# Side-chain substitutions in a minibinder against a LytR/AlgR response regulator

The target was a LytR/AlgR family response regulator transcription factor from Cyclobacteriaceae, possibly a single domain of that protein.

Target sequence: MPVPIYDILFLKADGLYTKVYTKTKTYVIRDILKDVLGDLPSSSFVRVHKSYLVNIKHINSFNSKELIIEDHTIPIRRGFYRELHQLTEIK

Starting minibinder, 67 residues: MSEVERLRAEIRRVVEELRSEPGASLQVFRFARRQLESEDPGTLRETLEALRRYLAEARERRRRAAQ

The two are predicted to dock like this:
């Protein structure tokens, strides 16, 4: 099932699989998050947590512990808050 | 530089162009990554041709959507 990369909100690691979240559906692919990160444009996708890769263009808000994409709350790794400011131009 | 190395470089170039296409799917990038593991020039040549066709189609879809 084709998933346009710009429709992807974020991706979550699930063992040997990666869950791909879009506005309408969640897809499951048999690849680890590290490999999927390499497939995606680095200008748009960032690994914010050991288990999460997010599309920075879809981030609604964030603080030192987590970010929000639509109705999803996603944890960010320790110290990542300052990096996220640089990538998103959002305070 | 070997034929395999040249073909891989060309494939990577097309993949980079595809990263700027809104309609390009995750599946095509996963396909390219897997095919780049091949050491067979025939496989790499077929892959390059398929990706070039896919890129042309993606660009055409974008042009139609912009009209």
């Amino acid at each position: 099932m084709p998933v346009p990369i710009y429709d992807i909100l974020f991706l979550k690691a699930d063992g040997l699989y990666t869950k791909v979240y879009t506005k309408t559906k969640t897809y499951v692919i048999r690849d680890i998050l590290k490999d999927v990160l390499g497939d995606l444009p680095s200008s748009s996708f960032v690994r914010v947590h050991k288990s999460y890769l997010v599309n920075i263009k879809h981030i609604n808000s964030f603080n030192s512990k987590e970010l929000i994409i639509e109705d999803h709350t996603i944890p960010i790794r320790r110290g990542f808050y300052r990096e996220l400011h640089q990538l998103t131009e959002i305070k | 530089m070997s034929e395999v190395e040249r073909l891989r470089a060309e494939i990577r170039r097309v993949v980079e162009e595809l990263r700027s296409e809104p309609g390009a799917s995750l599946q095509v990038f996963r396909f390219a990554r897997r095919q780049l593991e091949s050491e067979d020039p025939g496989t790499l040549r077929e892959t390059l041709e398929a990706l070039r066709r896919y890129l042309a189609e993606a660009r055409e879809r974008r042009r139609r959507a912009a009209q």

The site comprised the target's largely nonpolar N-terminal stretch (M1 to I8), its strand residues V20 and I29, and a segment running through its acidic D31 and D39 to L40 and P41. The binder approached it with helix 1, helix 2 and the loop between them. All structures and outcomes reported here were computed, and none was measured experimentally.

Each design was built on the current lead, initially the starting sequence, and compared with it. Residues belong to the binder unless identified as the target's.

## R19→H and L26→R

This design was predicted to bind much more weakly, and no reliable pose emerged. R19, in helix 1, had hydrogen-bonded to the backbone of target G38 and rested on target P41. L26, in helix 2, had lain against target L40 and shared a backbone hydrogen bond with target V3. Either histidine's shorter reach or arginine's charge in nonpolar surroundings could have been responsible.

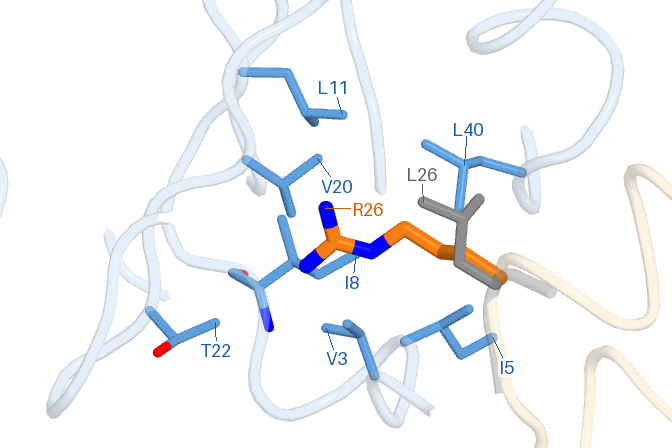
L26→R laid onto the earlier pose, with the old side chain in gray, the new one in orange and target residues, including V3, I8 and L40, in blue. Throughout, dashed lines are the polar contacts of just the one model drawn; the text counts only contacts that most of the models share.

## R19→I and P22→V

Predicted binding was far weaker, and the complex could not be modelled with confidence. Isoleucine lacks the side-chain donors with which R19 reached target G38. Valine, meanwhile, removed the rigid loop proline that had rested on target Y6. The two effects could not be separated.

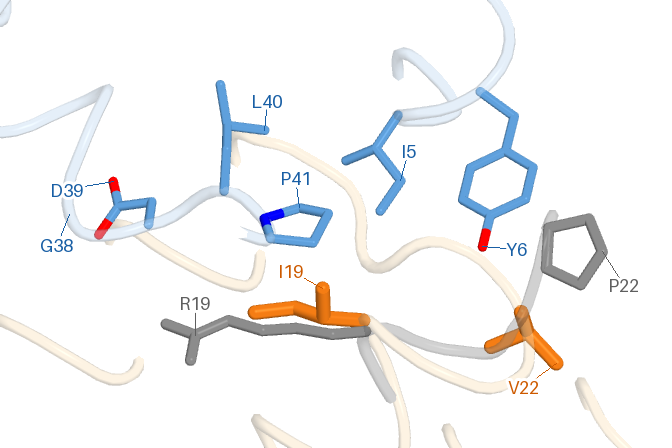
R19→I and P22→V superimposed on the earlier pose, near target Y6, G38 and P41.

## R19→I and R30→E

The pair was markedly inferior by the score and gave no dependable pose. R30, in helix 2, had lain against target I29 and formed a salt bridge with target D31. Glutamate would bring like charges together there, although the substitution at position 19 may also have contributed.

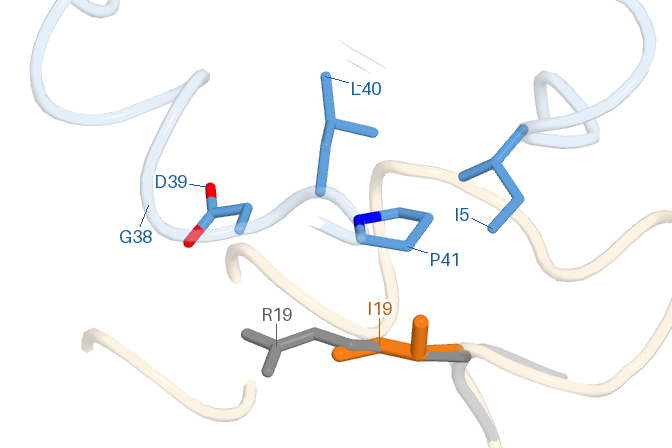
R19→I placed on the earlier pose, beside target G38, L40 and P41.

## L26→A and R33→Y

These substitutions made predicted binding much weaker, leaving the binder's placement uncertain. Alanine removed most of the side chain that had touched target L40. Tyrosine could not reproduce the salt bridges from R33, in helix 2, to target D31 and D39. Either loss might have sufficed.

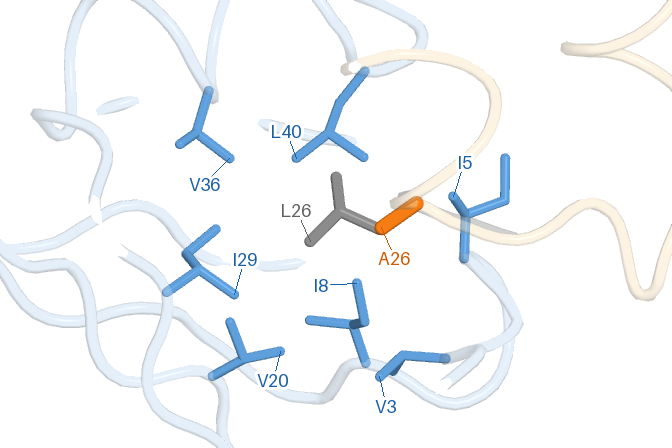
L26→A overlaid on the earlier pose, among target V3, I8, V36 and L40.

## R19→K

The lysine design was predicted to bind more tightly and became the current lead. K19 gave up arginine's hydrogen bond to target G38, but kept the contact with target P41 and added one with target L40. Its slimmer chain may have fitted this nonpolar patch better while preserving the positive charge near target D39.

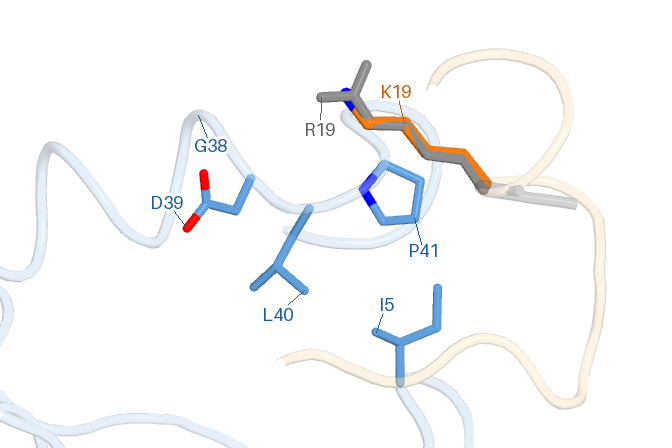
R19→K alongside target G38, D39, L40 and P41.

## T43→V and A50→S

Predicted binding was essentially unchanged, and the current lead was retained. Both positions lay in helix 3 and made no persistent contact with the target before or after substitution, consistent with their tolerating these small shifts in polarity.

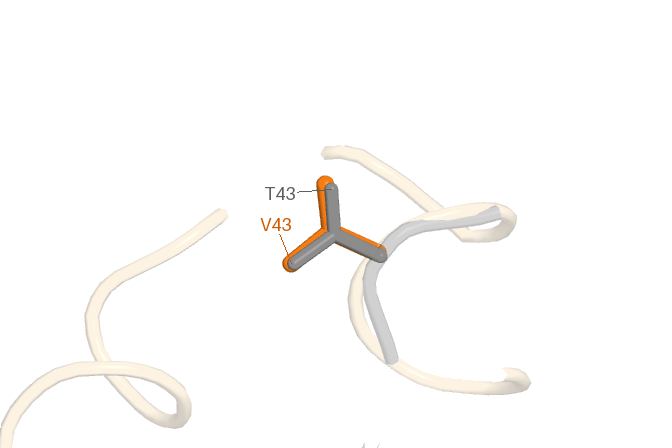
T43→V, with no target residue near enough to be drawn.

## F31→Y

This design scored about level with the current lead and was not carried forward. Although position 31 belonged to helix 2, neither ring engaged the target steadily, so the added hydroxyl had no evident partner across the interface.

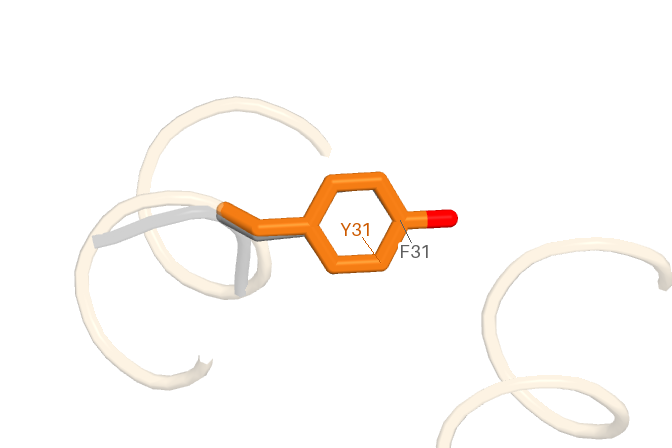
F31→Y, with no target residue within drawing range.

## F29→D

With aspartate, the binder was predicted to bind far more weakly and had no trustworthy pose. F29, in helix 2, had packed against target I5 and D39. The substitution removed a broad nonpolar surface and introduced a negative charge near an acidic residue, both plausible causes.

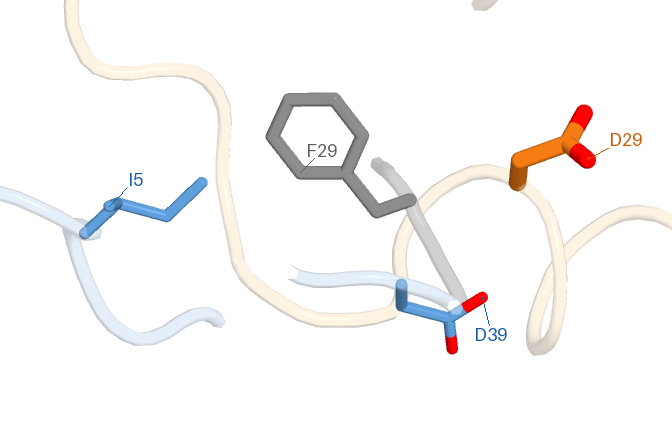
F29→D next to target I5 and D39.

## F29→V

Valine was also inferior by the score, though less severely. It still touched target D39 but no longer reached target I5, and S25 lost its contact with target P2. New contacts from Q27 to target V3 and from R30 to target D39, including a salt bridge, did not compensate. Nonpolar character alone appeared insufficient without the ring's reach.

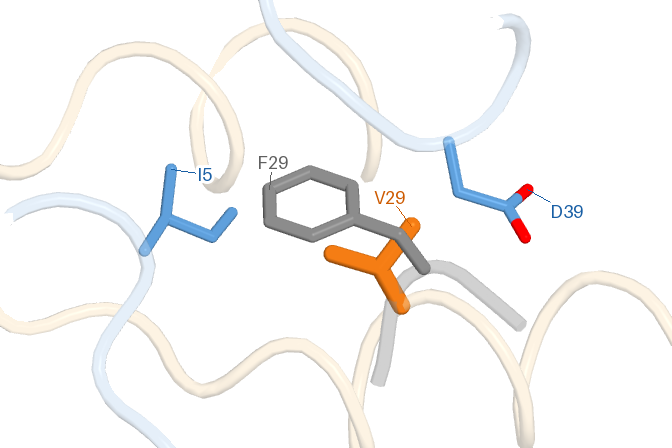
F29→V with target I5 and D39.

## E37→R and A58→Q

Predicted binding was stronger, and this design became the current lead, carrying K19 with it. Neither position 37 in helix 2 nor position 58 in helix 3 contacted the target steadily, before or after. Elsewhere, P22 lost contact with target Y6, and L26 with target I8, so the contacts did not explain the gain. A more positive net charge may have suited the acidic site, but neither substitution was tested alone.

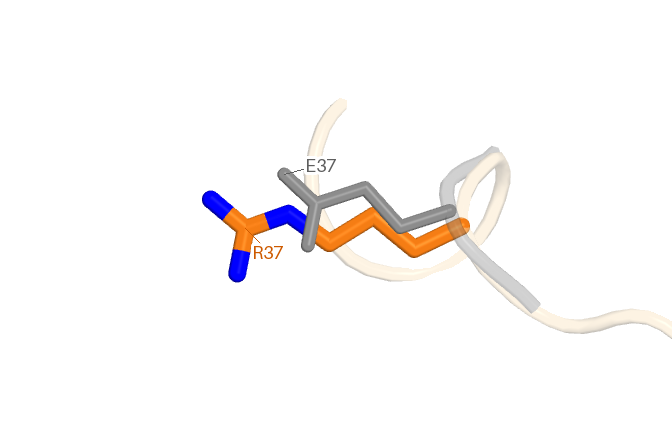
E37→R, with no target residue close enough to appear.

## K19→E and E21→L

The design was predicted to bind much more weakly. In the current lead, K19 touched target L40 and P41, and its backbone hydrogen-bonded to target Y6. E19 kept only the P41 contact, while loop position 21 lost its marginal contact with target Y6. P22 regained target Y6 and L26 picked up target I5 and I8, without rescuing the design. Charge reversal near target D39 was a plausible, though not isolated, cause.

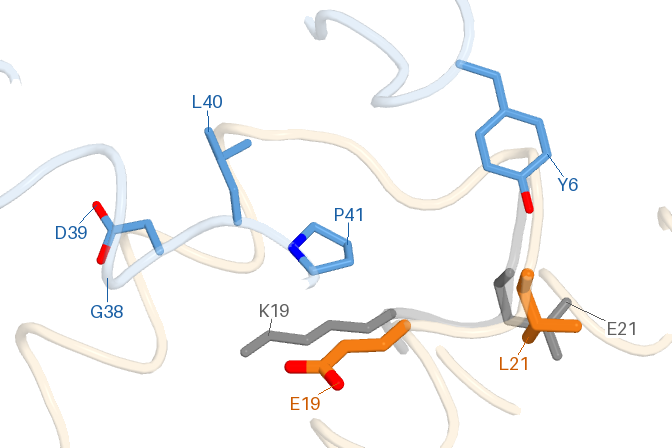
K19→E and E21→L near target Y6, D39, L40 and P41.

## F29→Y and R30→L

Together these were far inferior by the score. Y29 preserved the contacts with target I5 and D39, and L30 still met target I29, but the salt bridge to target D31 disappeared. K19 also lost target Y6 and L40, while L26 and Q27 gained nonpolar contacts. The pattern suggested that position 30 needed charge as well as packing, although the tyrosine hydroxyl could have shared the blame.

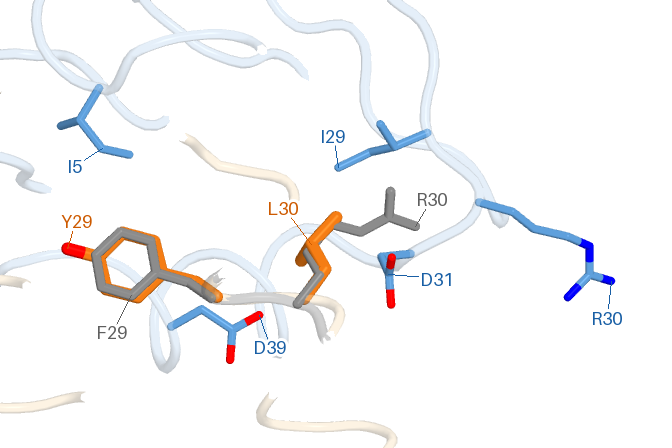
F29→Y and R30→L facing target I5, I29, D31 and D39.

## L26→F and F29→L

Exchanging these two side chains weakened predicted binding. L26's only steady contact in the current lead was its backbone hydrogen bond with target V3. F26 kept that bond and packed against target V3, I8, I29, V36 and L40. However, L29 held target I5 but not D39, S25 lost target P2, and K19 traded its bond to target Y6 for one to target G38. Wider packing at position 26 did not make the pair favorable.

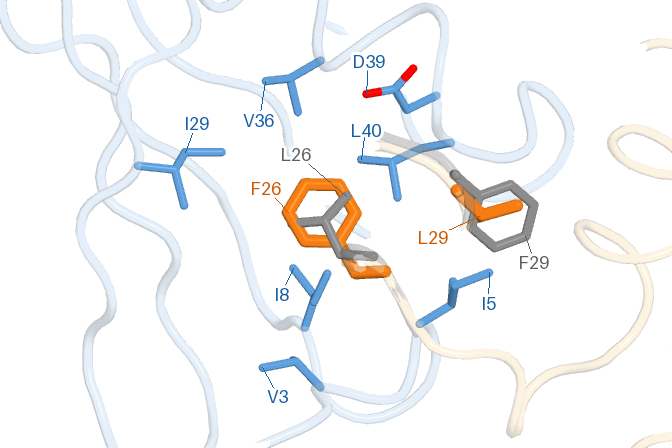
L26→F and F29→L amid target V3, I5, I8, I29, V36, D39 and L40.

## K19→R and T47→V

This combination was predicted to bind far more weakly. Arginine recovered the hydrogen bond to target G38 and retained target Y6 and P41, but lost target L40. Position 47, in helix 3, had no steady target contact in either form. The result agreed with the earlier preference for lysine, though removing the threonine hydroxyl might also have affected the binder's fold.

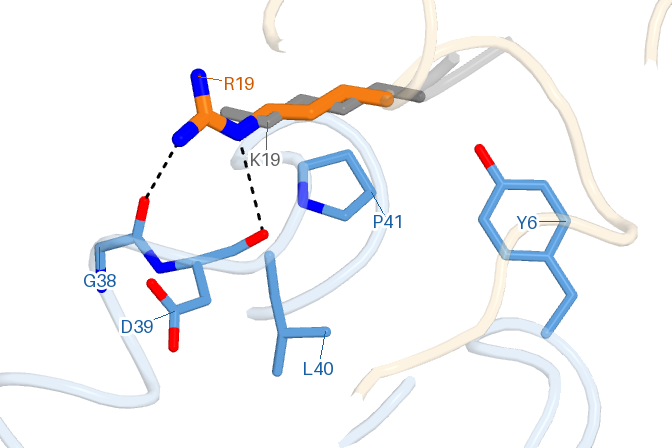
K19→R beside target Y6, G38, L40 and P41.

## A24→R

Predicted binding was much weaker with arginine in this loop position. The backbone hydrogen bond to target I5 survived, but the new side chain found no partner, and K19 lost its contacts with target Y6, L40 and P41. L26 gained target I8 and Q27 gained target V3. The added bulk may have shifted the binder enough to draw helix 1 away from the target.

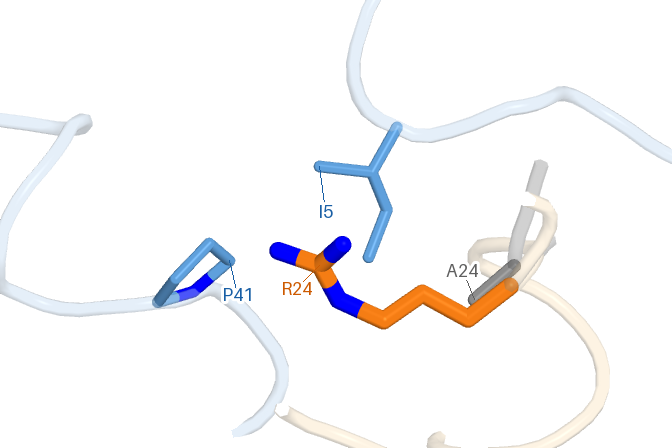
A24→R in the vicinity of target I5 and P41.

## E21→A and R33→A

The double alanine design was greatly inferior by the score and yielded no credible pose. E21 had only grazed target Y6, whereas R33 had formed salt bridges with both target D31 and D39. Loss of the arginine was therefore the likelier cause, though it was not tested separately.

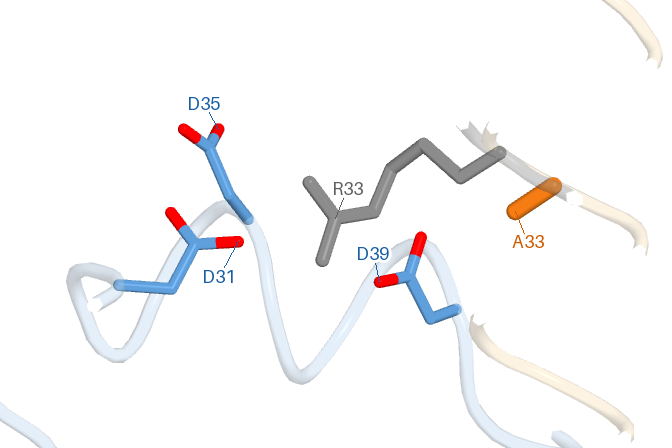
R33→A opposite target D31, D35 and D39.

## G23→L and F29→P

This design was predicted to bind more weakly. Leucine, like the loop glycine it replaced, only brushed target P4. P29 kept target D39 but lost target I5, as valine had, and proline may also have strained helix 2. P22 regained target Y6, while K19 exchanged its bond to that residue for contacts with target G38 and D39. Neither substitution could be blamed individually.

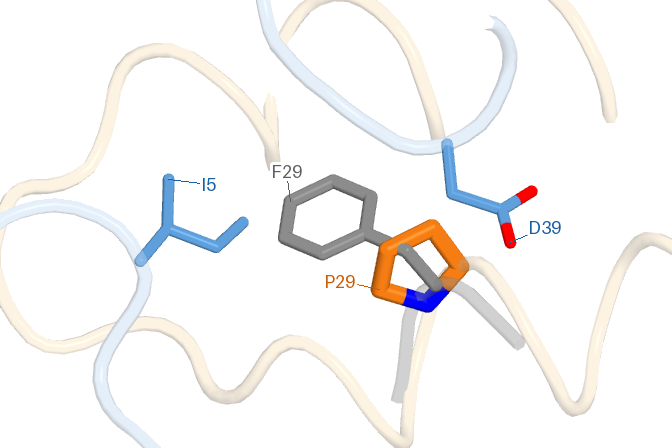
G23→L's companion substitution, F29→P, with target I5 and D39.

## L26→Y

Tyrosine made predicted binding much weaker. Y26 kept the backbone bond with target V3, packed against target I29, V36, D39 and L40, and hydrogen-bonded to target D31 and D39. R30 lost target I29 and instead packed on target D31. Despite its added contacts, the ring may have crowded R30, or its hydroxyl competed with the arginines for the acidic pair.

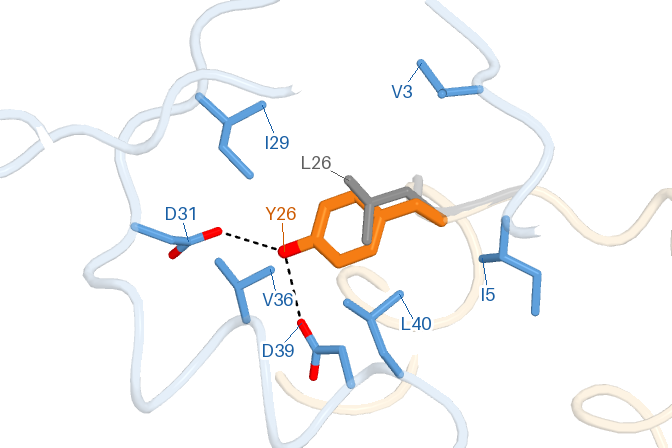
L26→Y surrounded by target V3, I29, D31, V36, D39 and L40.

## L26→I and F29→W

The design was predicted to bind far more weakly, and no convincing pose was obtained. Isoleucine moved the branch point next to the backbone that had bonded with target V3, and tryptophan enlarged the ring that had met target I5 and D39. Both remained hydrophobic, suggesting a mismatch of shape at one or both positions.

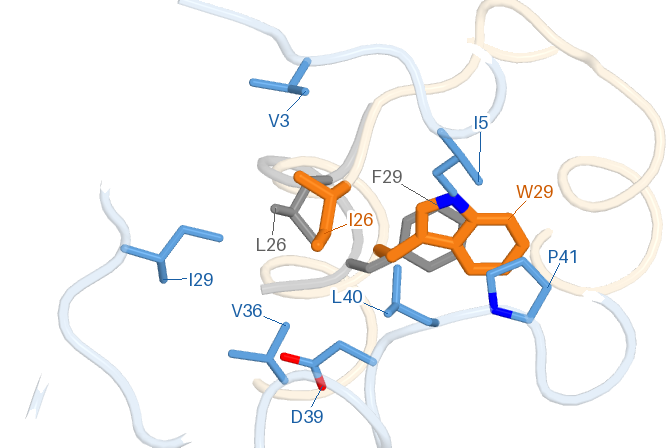
L26→I and F29→W near target V3, I5, D39 and L40.

## The final design

The best design overall carried R19→K, E37→R and A58→Q. It was predicted to bind much more tightly than the starting sequence, and its interface was modelled with confidence.

Final sequence: MSEVERLRAEIRRVVEELKSEPGASLQVFRFARRQLRSEDPGTLRETLEALRRYLAEQRERRRRAAQ

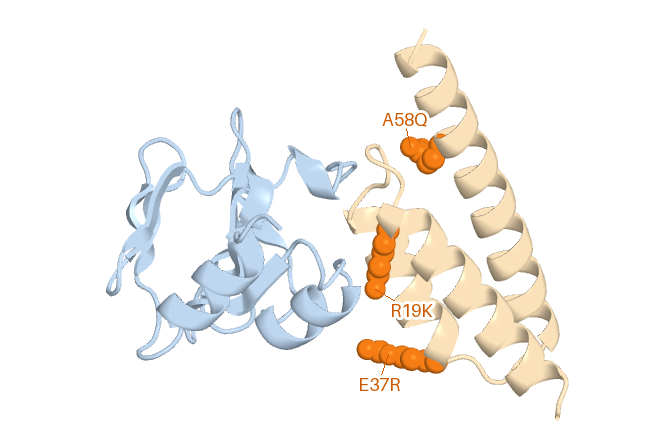
The whole final complex, with the target in pale blue, the binder in pale orange and the side chains that differ from the start as orange spheres.

## What the predictions favored at this site

The predictions favored a compact loop and helix start lying along the target's N-terminus, with backbone hydrogen bonds from A24 to target I5 and from L26 to target V3, and S25 resting on target P2. Alanine was preferred to arginine at position 24. No design that replaced L26 matched its parent, even when an aromatic ring added contacts, although only tyrosine was tested alone.

Position 29 favored phenylalanine, spanning target I5 and D39, over a small or acidic side chain. Position 19 favored lysine, lying along target L40 and P41, over arginine. R30 and R33 supplied positive charge to the target's D31 and D39, with R30 also covering target I29; their importance was inferred from paired substitutions. R37 and Q58 helped as a pair, for reasons the contacts left open.

On these predictions, a binder should avoid acidic residues facing the target's aspartates, removal of the two salt-bridging arginines, and extra bulk at positions 24 and 26.